Scientist: The target is an ASCH domain-containing protein: MRERSVPVNFTVESLEKPLGERRVKATIRSRGYIRKHGLKPGEKIEVKYRRKRVGFAVIIKVRRMSYDDLYNPEVFQKAGFTSADELIKVVKGFFSWQWRRIKAGKQKMYFIEFRWI

The starting nanobody, numbered sequentially along its chain, is: DVQLVESGGGSVQAGGSLRLSCAASGKTSGIEAMGWFRQAPGKEREGVAAGWTKDSDTYYADSVKGRFTVSLDNAENTVYLQMNSLKPEDTALYYCAAIDENSGPENEGGQADYWGQGTQVTVSS

Co-folded model of the target and the binder:
């Protein structure tokens, strides 16, 4: 079995401090990203901030999520934000083309929950 | 792997029109959306317009609705951007981009998987 870590890079400026303090426990990614890397529970990831290593983590859950899930405190807090509005602003920026499709339920996002090691 | 090649940029006076083209080559069968981003000096890159290969859905930024039209030619793997009623505020480097159903960027979110080199659009008053 080949051991490797998938790089998971964060770029949002407000996440630098939460990442360094290990308070970020999840990330929201596309279906294509999940498929590209075969992401599943047990996979080791290299967590990066603007391409600089922060540390390593292990994926504990990968689940499909909807627009309404962005309002769930477990979601936005684990993603490193203090409110749904903060998270939505970020996610809308990253899914700008897809945003209306996400709001309409035509497209899903994926919640990747991880544990620091 | 997918390569995106843009063309059609240039300089035009306000009120004028330009048409951008972008052809995709390589492993194009996974492309689910193609479209355009732009970046003006000192500003963040923003989504402009996009179309989906498997339905008639489109995206337009509020600032370009009614003036810009995106279209896809699935047979040629080519996306077009017809830009009418151009304003100085439309001055930017315009990037073709594509989303692959089986790939995703390393950064957070679902920004496009493949990017062109960009084509300059300059709108003078």

Colleague: All structures and effects here are computed predictions of the interface, not measurements.

Scientist: What do G104L, G109M and G110D do in CDR3?

Colleague: Predicted affinity falls sharply. Gly104 lies against target Ser30, Gly32, Tyr33 and Lys36, and the other glycines graze target Phe94. The variant has no reliable pose, perhaps because the loop needs glycine's smallness or flexibility.

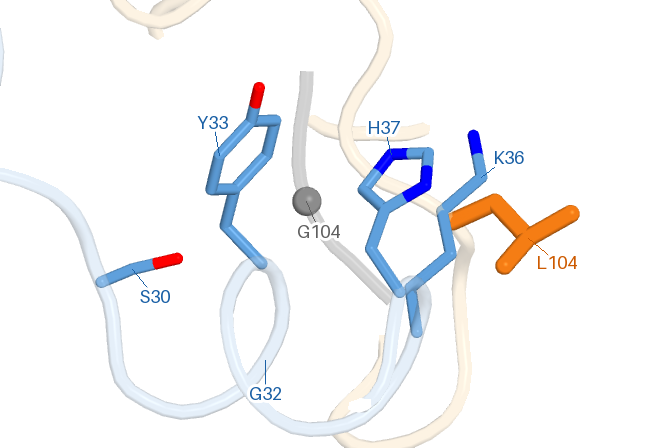
G104L overlaid on the baseline pose near target Ser30, Gly32, Tyr33, Lys36 and His37, with the old residue gray, the new orange and the target blue. Dashes in these pictures mark polar contacts in a single prediction; the text goes by what most predictions agree on, which may be fewer bonds.

Scientist: And M34Y in CDR1?

Colleague: It scores far below the baseline. Both residues only brush target Trp97, but CDR3 loses contacts with target Gln98, Arg35 and Val12, suggesting that the ring disturbs the interface indirectly.

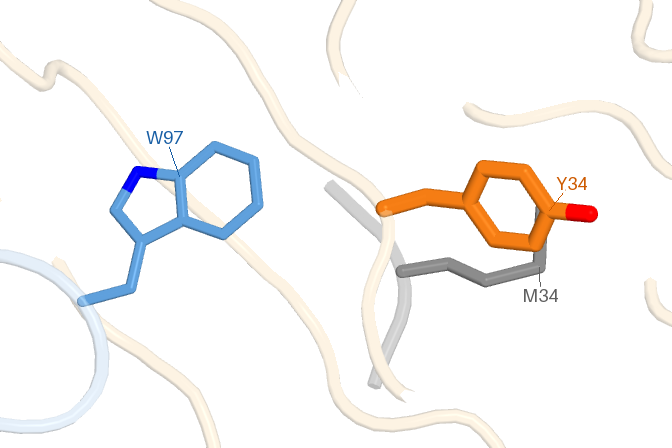
M34Y beside target Trp97.

Scientist: What about A33V in CDR1 with N107D in CDR3?

Colleague: Predicted affinity rises, making this the baseline. Valine keeps alanine's contact with target Trp97 and offers more hydrophobic surface. Asp107 retains asparagine's contacts with target Asn9 and Thr11, while its charge adds a salt bridge to target Arg51. Either change could be responsible.

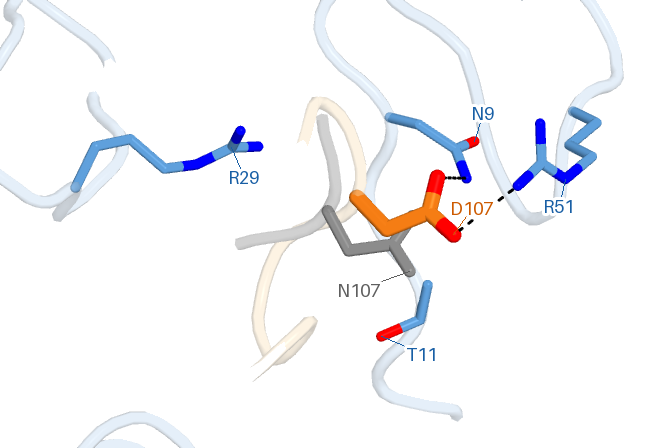
N107D with target Asn9, Thr11, Arg29 and Arg51.

Scientist: How does A50L in CDR2 fare with E106F and Q111V in CDR3?

Colleague: The calculation strongly disfavors them. In the baseline, Ala50 rests against target Trp97, Glu106 makes backbone hydrogen bonds with target Asn9 and Arg29, and Gln111 bonds to target Gly93. No dependable pose emerges, so crowding by leucine or losing glutamine's amide are only possible explanations.

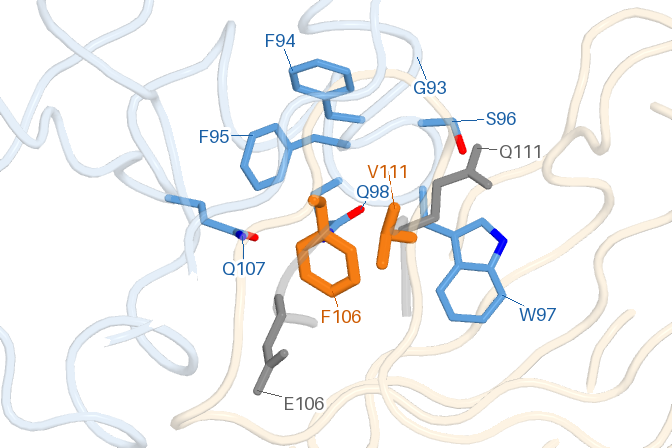
E106F and Q111V overlaid on the baseline pose, with target Gly93 through Gln98.

Scientist: What happens with G35N in CDR1?

Colleague: Predicted affinity drops steeply. Gly35 just reaches target Trp97, and with asparagine the binder cannot be placed confidently. A side chain here may take up room the tryptophan needs.

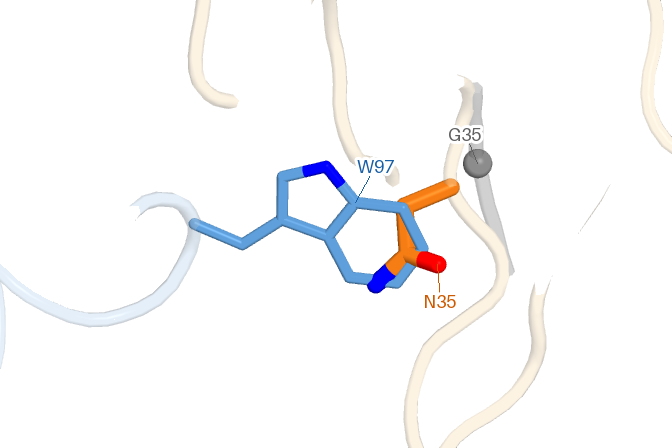
G35N overlaid on the baseline pose beside target Trp97.

Scientist: And S103Q in CDR3?

Colleague: It scores above the baseline and is carried forward. Glutamine keeps serine's backbone hydrogen bond with target Tyr33. Nearby, Pro105 gains a backbone bond to target Arg29, and Glu108 gains contacts with target Thr27 and Arg29, so the benefit may come from how the loop settles.

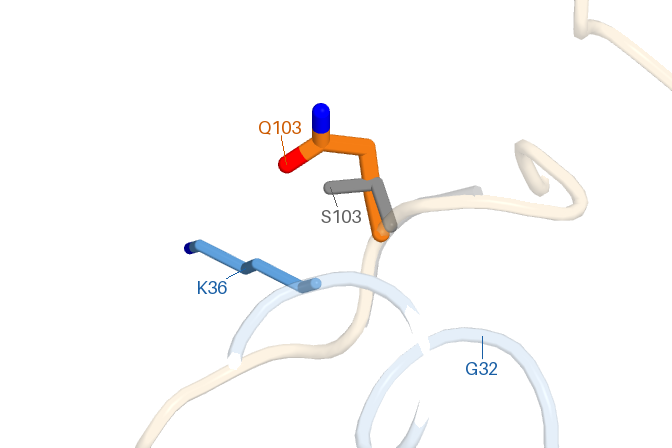
S103Q near target Gly32 and Lys36.

Scientist: What does E108P do in that loop?

Colleague: Predicted affinity is essentially unchanged, so the baseline stays. Proline still lies against target Arg29 and Phe94 but gives up glutamate's contacts with target Asn9, Phe10, Thr11 and Thr27. New bonds from Gly104 and Glu106 to target Lys36 may compensate.

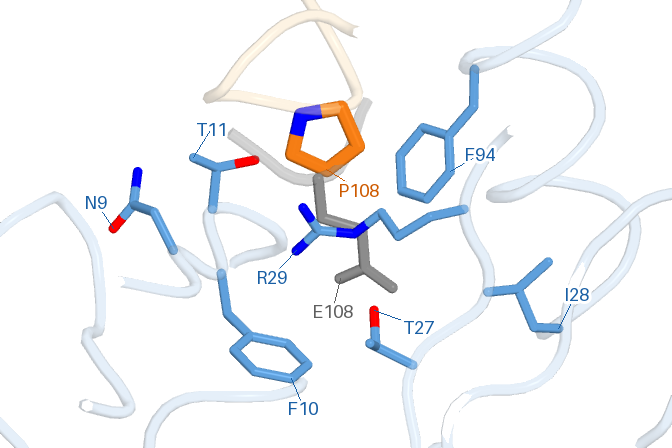
E108P among target Asn9, Phe10, Thr11, Thr27, Arg29 and Phe94.

Scientist: And E101D, also in CDR3?

Colleague: It is computed to be unfavorable. The shorter acid keeps the salt bridge to target Arg35 and adds one to target Arg31. However, Pro105 loses its bond to target Arg29 and Glu106 its bridge to target Arg51, which may outweigh the gain.

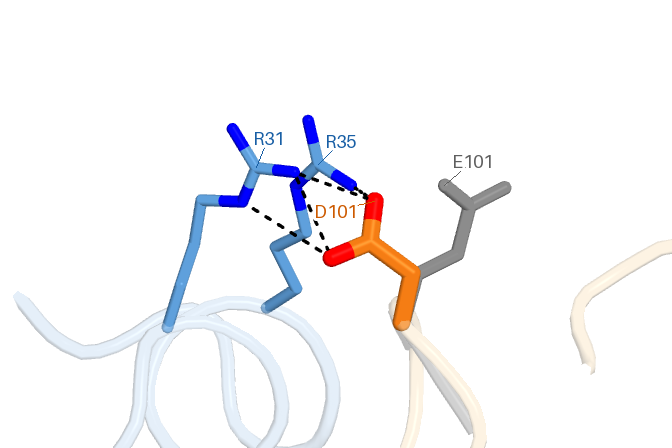
E101D with target Arg31 and Arg35.

Scientist: What about W52Q and T58R in CDR2, plus I99Y in CDR3?

Colleague: That variant scores far below the baseline. Trp52 normally covers target Trp97, Gln98 and Arg101, Ile99 meets the same tryptophan, and Thr58's backbone bonds to target Arg100. No trustworthy pose remains, possibly because the hydrophobic pocket around the tryptophan is disrupted.

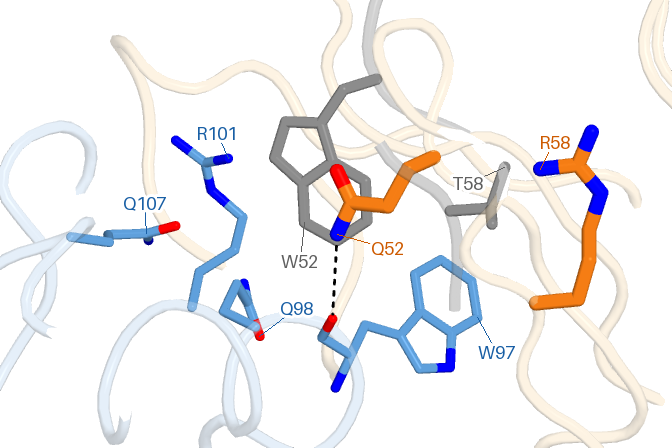
W52Q and T58R with target Trp97, Gln98, Arg101 and Gln107.

Scientist: How does G104E fare alone?

Colleague: It is strongly disfavored by the calculation. Glycine sits lightly against target Ser30, Gly32, Tyr33 and Lys36, whereas glutamate leaves the pose uncertain. As with the leucine variant, there may be too little room for a side chain.

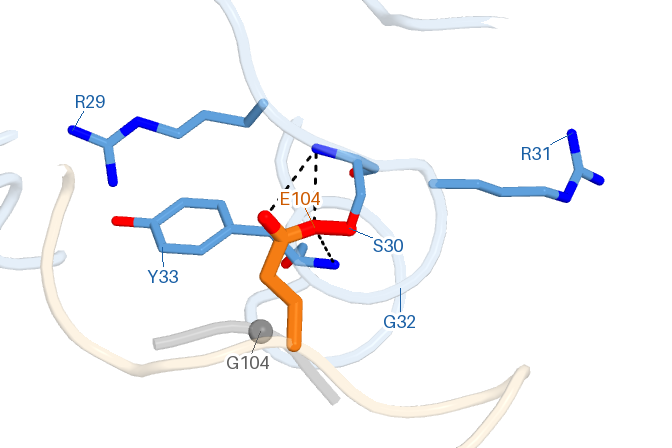
G104E beside target Arg29 through Tyr33.

Scientist: And V33A, Q103G and P105S together?

Colleague: Predicted affinity falls a long way. Ala33 has less contact with target Trp97, and Ser105 lacks proline's backbone bond to target Arg29, though Gly103 keeps the bond to target Tyr33. A looser pocket or a floppier CDR3 could contribute.

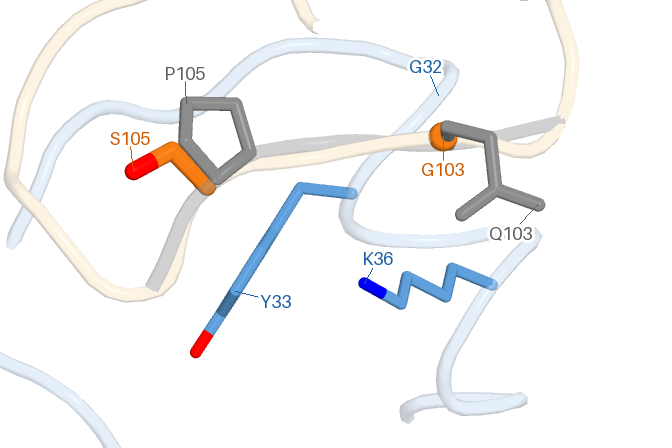
Q103G and P105S near target Gly32, Tyr33 and Lys36.

Scientist: What comes of D107G with G109F?

Colleague: The pair is computed to be highly unfavorable. Gly107 loses aspartate's hydrogen bond, packing and salt bridge with target Asn9, Thr11 and Arg51, respectively, although Glu108 picks up that arginine. Phe109, like glycine, only skims target Phe94, so its ring seems to offer little in return.

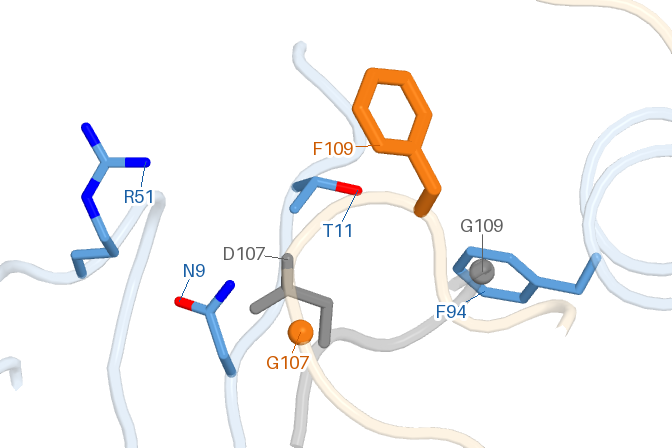
D107G and G109F with target Asn9, Thr11, Arg51 and Phe94.

Scientist: What about Q103Y?

Colleague: It scores far lower than the baseline. Tyrosine leans on target Lys36 but loses the backbone bond to target Tyr33, and neighboring backbone bonds to target Arg29 and Asn9 disappear. Accommodating the ring may pull the loop out of place.

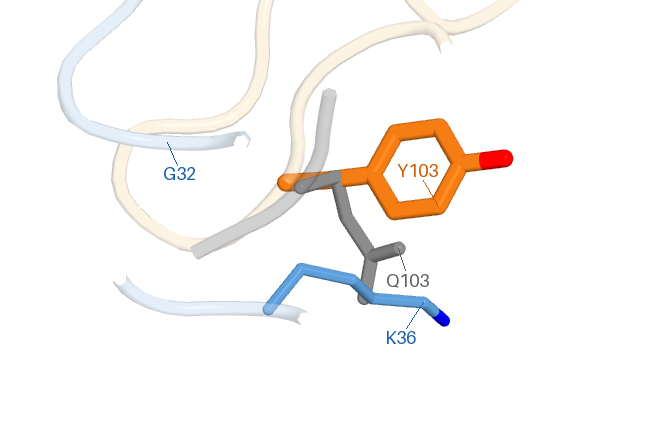
Q103Y near target Gly32 and Lys36.

Scientist: And S56G in CDR2 with E108P and G110A?

Colleague: The calculation favors this variant, which becomes the baseline. Pro108 again trades away hydrogen bonds while staying against target Arg29 and Phe94. Gly104 and Glu106 engage target Lys36, and Glu106 also bonds to target His37. Proline alone is neutral, so the other changes presumably matter, but neither position touches the target consistently, before or after.

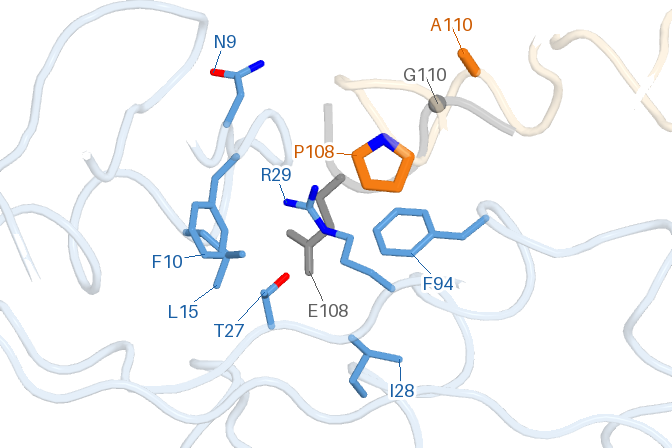
E108P and G110A with target Asn9, Phe10, Thr27, Arg29 and Phe94.

Scientist: What does E101D do on this baseline?

Colleague: Predicted affinity falls. Glu101 now hardly reaches target Gly32 and Arg35, while aspartate forms salt bridges with target Arg31 and Arg35. These contacts do not explain the decline.

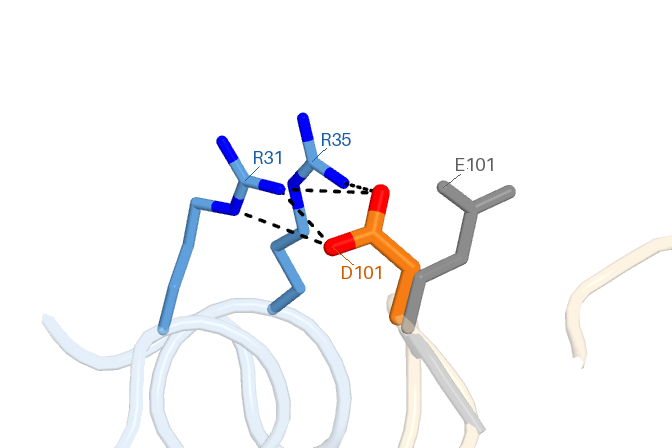
E101D beside target Arg31 and Arg35.

Scientist: How about E106D with Q111Y?

Colleague: They score far below the baseline. Asp106 preserves the bonds to target Lys36 and His37. Tyr111 lies against target Phe94 and Ser96 but lacks glutamine's hydrogen bonds to target Gly93 and Ser96, and Asp107 lets go of target Thr11. Those losses may matter, though neither change is isolated.

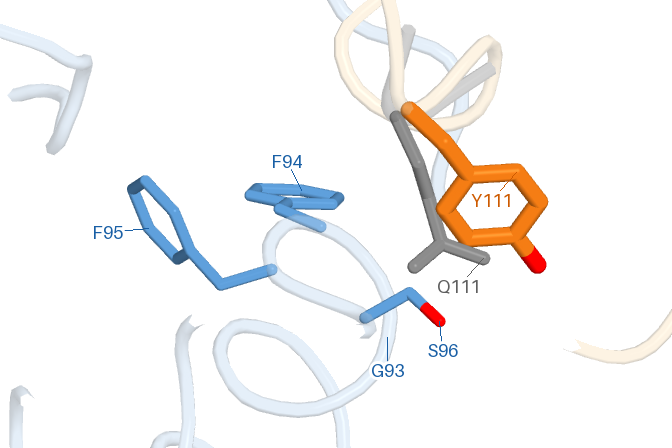
Q111Y with target Gly93 through Ser96.

Scientist: And V33A, E106D and P108E?

Colleague: Predicted affinity drops sharply. Ala33 still meets target Trp97, and Glu108 regains its backbone bond with target Asn9. However, Asp106 holds target Lys36 without reaching His37, and the loop loses bonds to target Tyr33 and Thr11, suggesting a poorer overall fit.

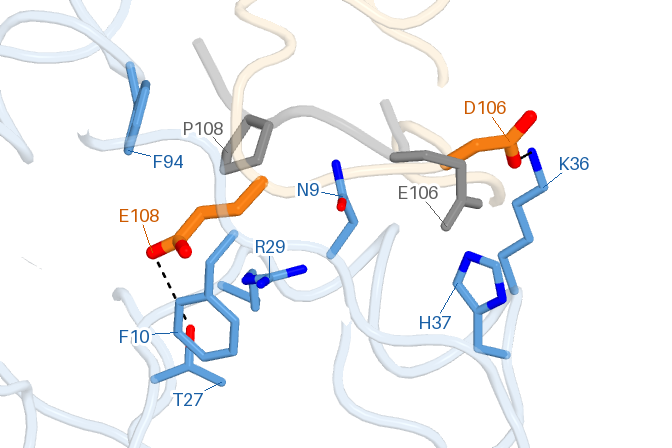
P108E and E106D with target Asn9, Arg29, Lys36, His37 and Phe94.

Scientist: What about Y59G in CDR2 with Q103W?

Colleague: The calculation heavily disfavors them. Gly59 removes the ring that rests on target Ser96 and Trp97. Trp103, like tyrosine there, loses the backbone bond to target Tyr33, and loop bonds to target Lys36, His37 and Thr11 also vanish. Both changes plausibly contribute.

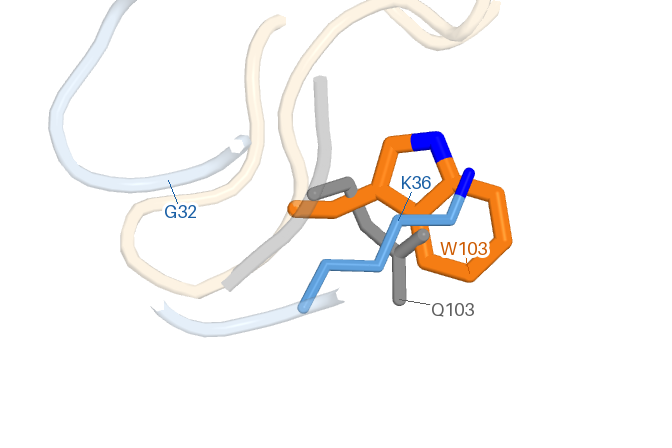
Q103W near target Gly32 and Lys36.

Scientist: Which design comes out best overall?

Colleague: The one carrying A33V, S56G, S103Q, N107D, E108P and G110A. It scores far above the start, with a confidently predicted interface: DVQLVESGGGSVQAGGSLRLSCAASGKTSGIEVMGWFRQAPGKEREGVAAGWTKDGDTYYADSVKGRFTVSLDNAENTVYLQMNSLKPEDTALYYCAAIDENQGPEDPGAQADYWGQGTQVTVSS

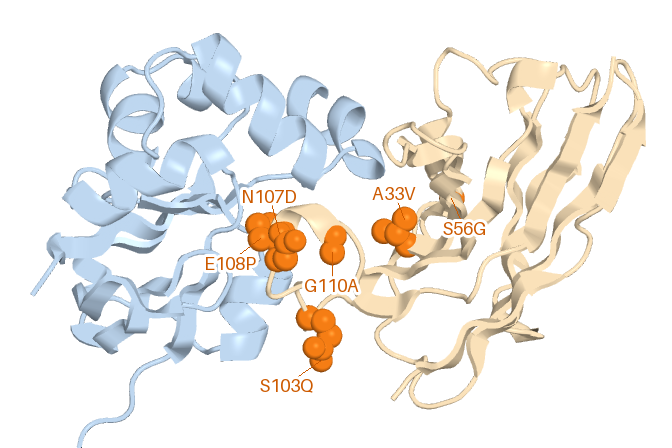
The final complex, with the target pale blue, the binder pale orange and side chains differing from the start as orange spheres.

Scientist: So what does this target want from a binder?

Colleague: The predictions favor a hydrophobic pocket for target Trp97, lined by binder Val33, Phe37, Ala50, Trp52, Tyr59, Ala97 and Ile99, with Met34 and Gly35 preserved. Beside it, acidic Asp55 and Asp57 complement the target's Arg100 and Arg101 patch.

In CDR3, they favor Gln103 and a small Gly104 making backbone bonds to target Tyr33 and Lys36, and Glu106 reaching target Lys36 and His37. Asp107 bonds to target Thr11, Pro108 rests on target Arg29 and Phe94, and polar Gln111 bonds to target Gly93 and Ser96.

They disfavor aromatics at binder position 103, replacing Gly104 and shortening Glu101, as well as combinations that strip the pocket's rings or replace Gln111. An extra salt bridge or a larger side chain is not enough by itself to raise predicted affinity.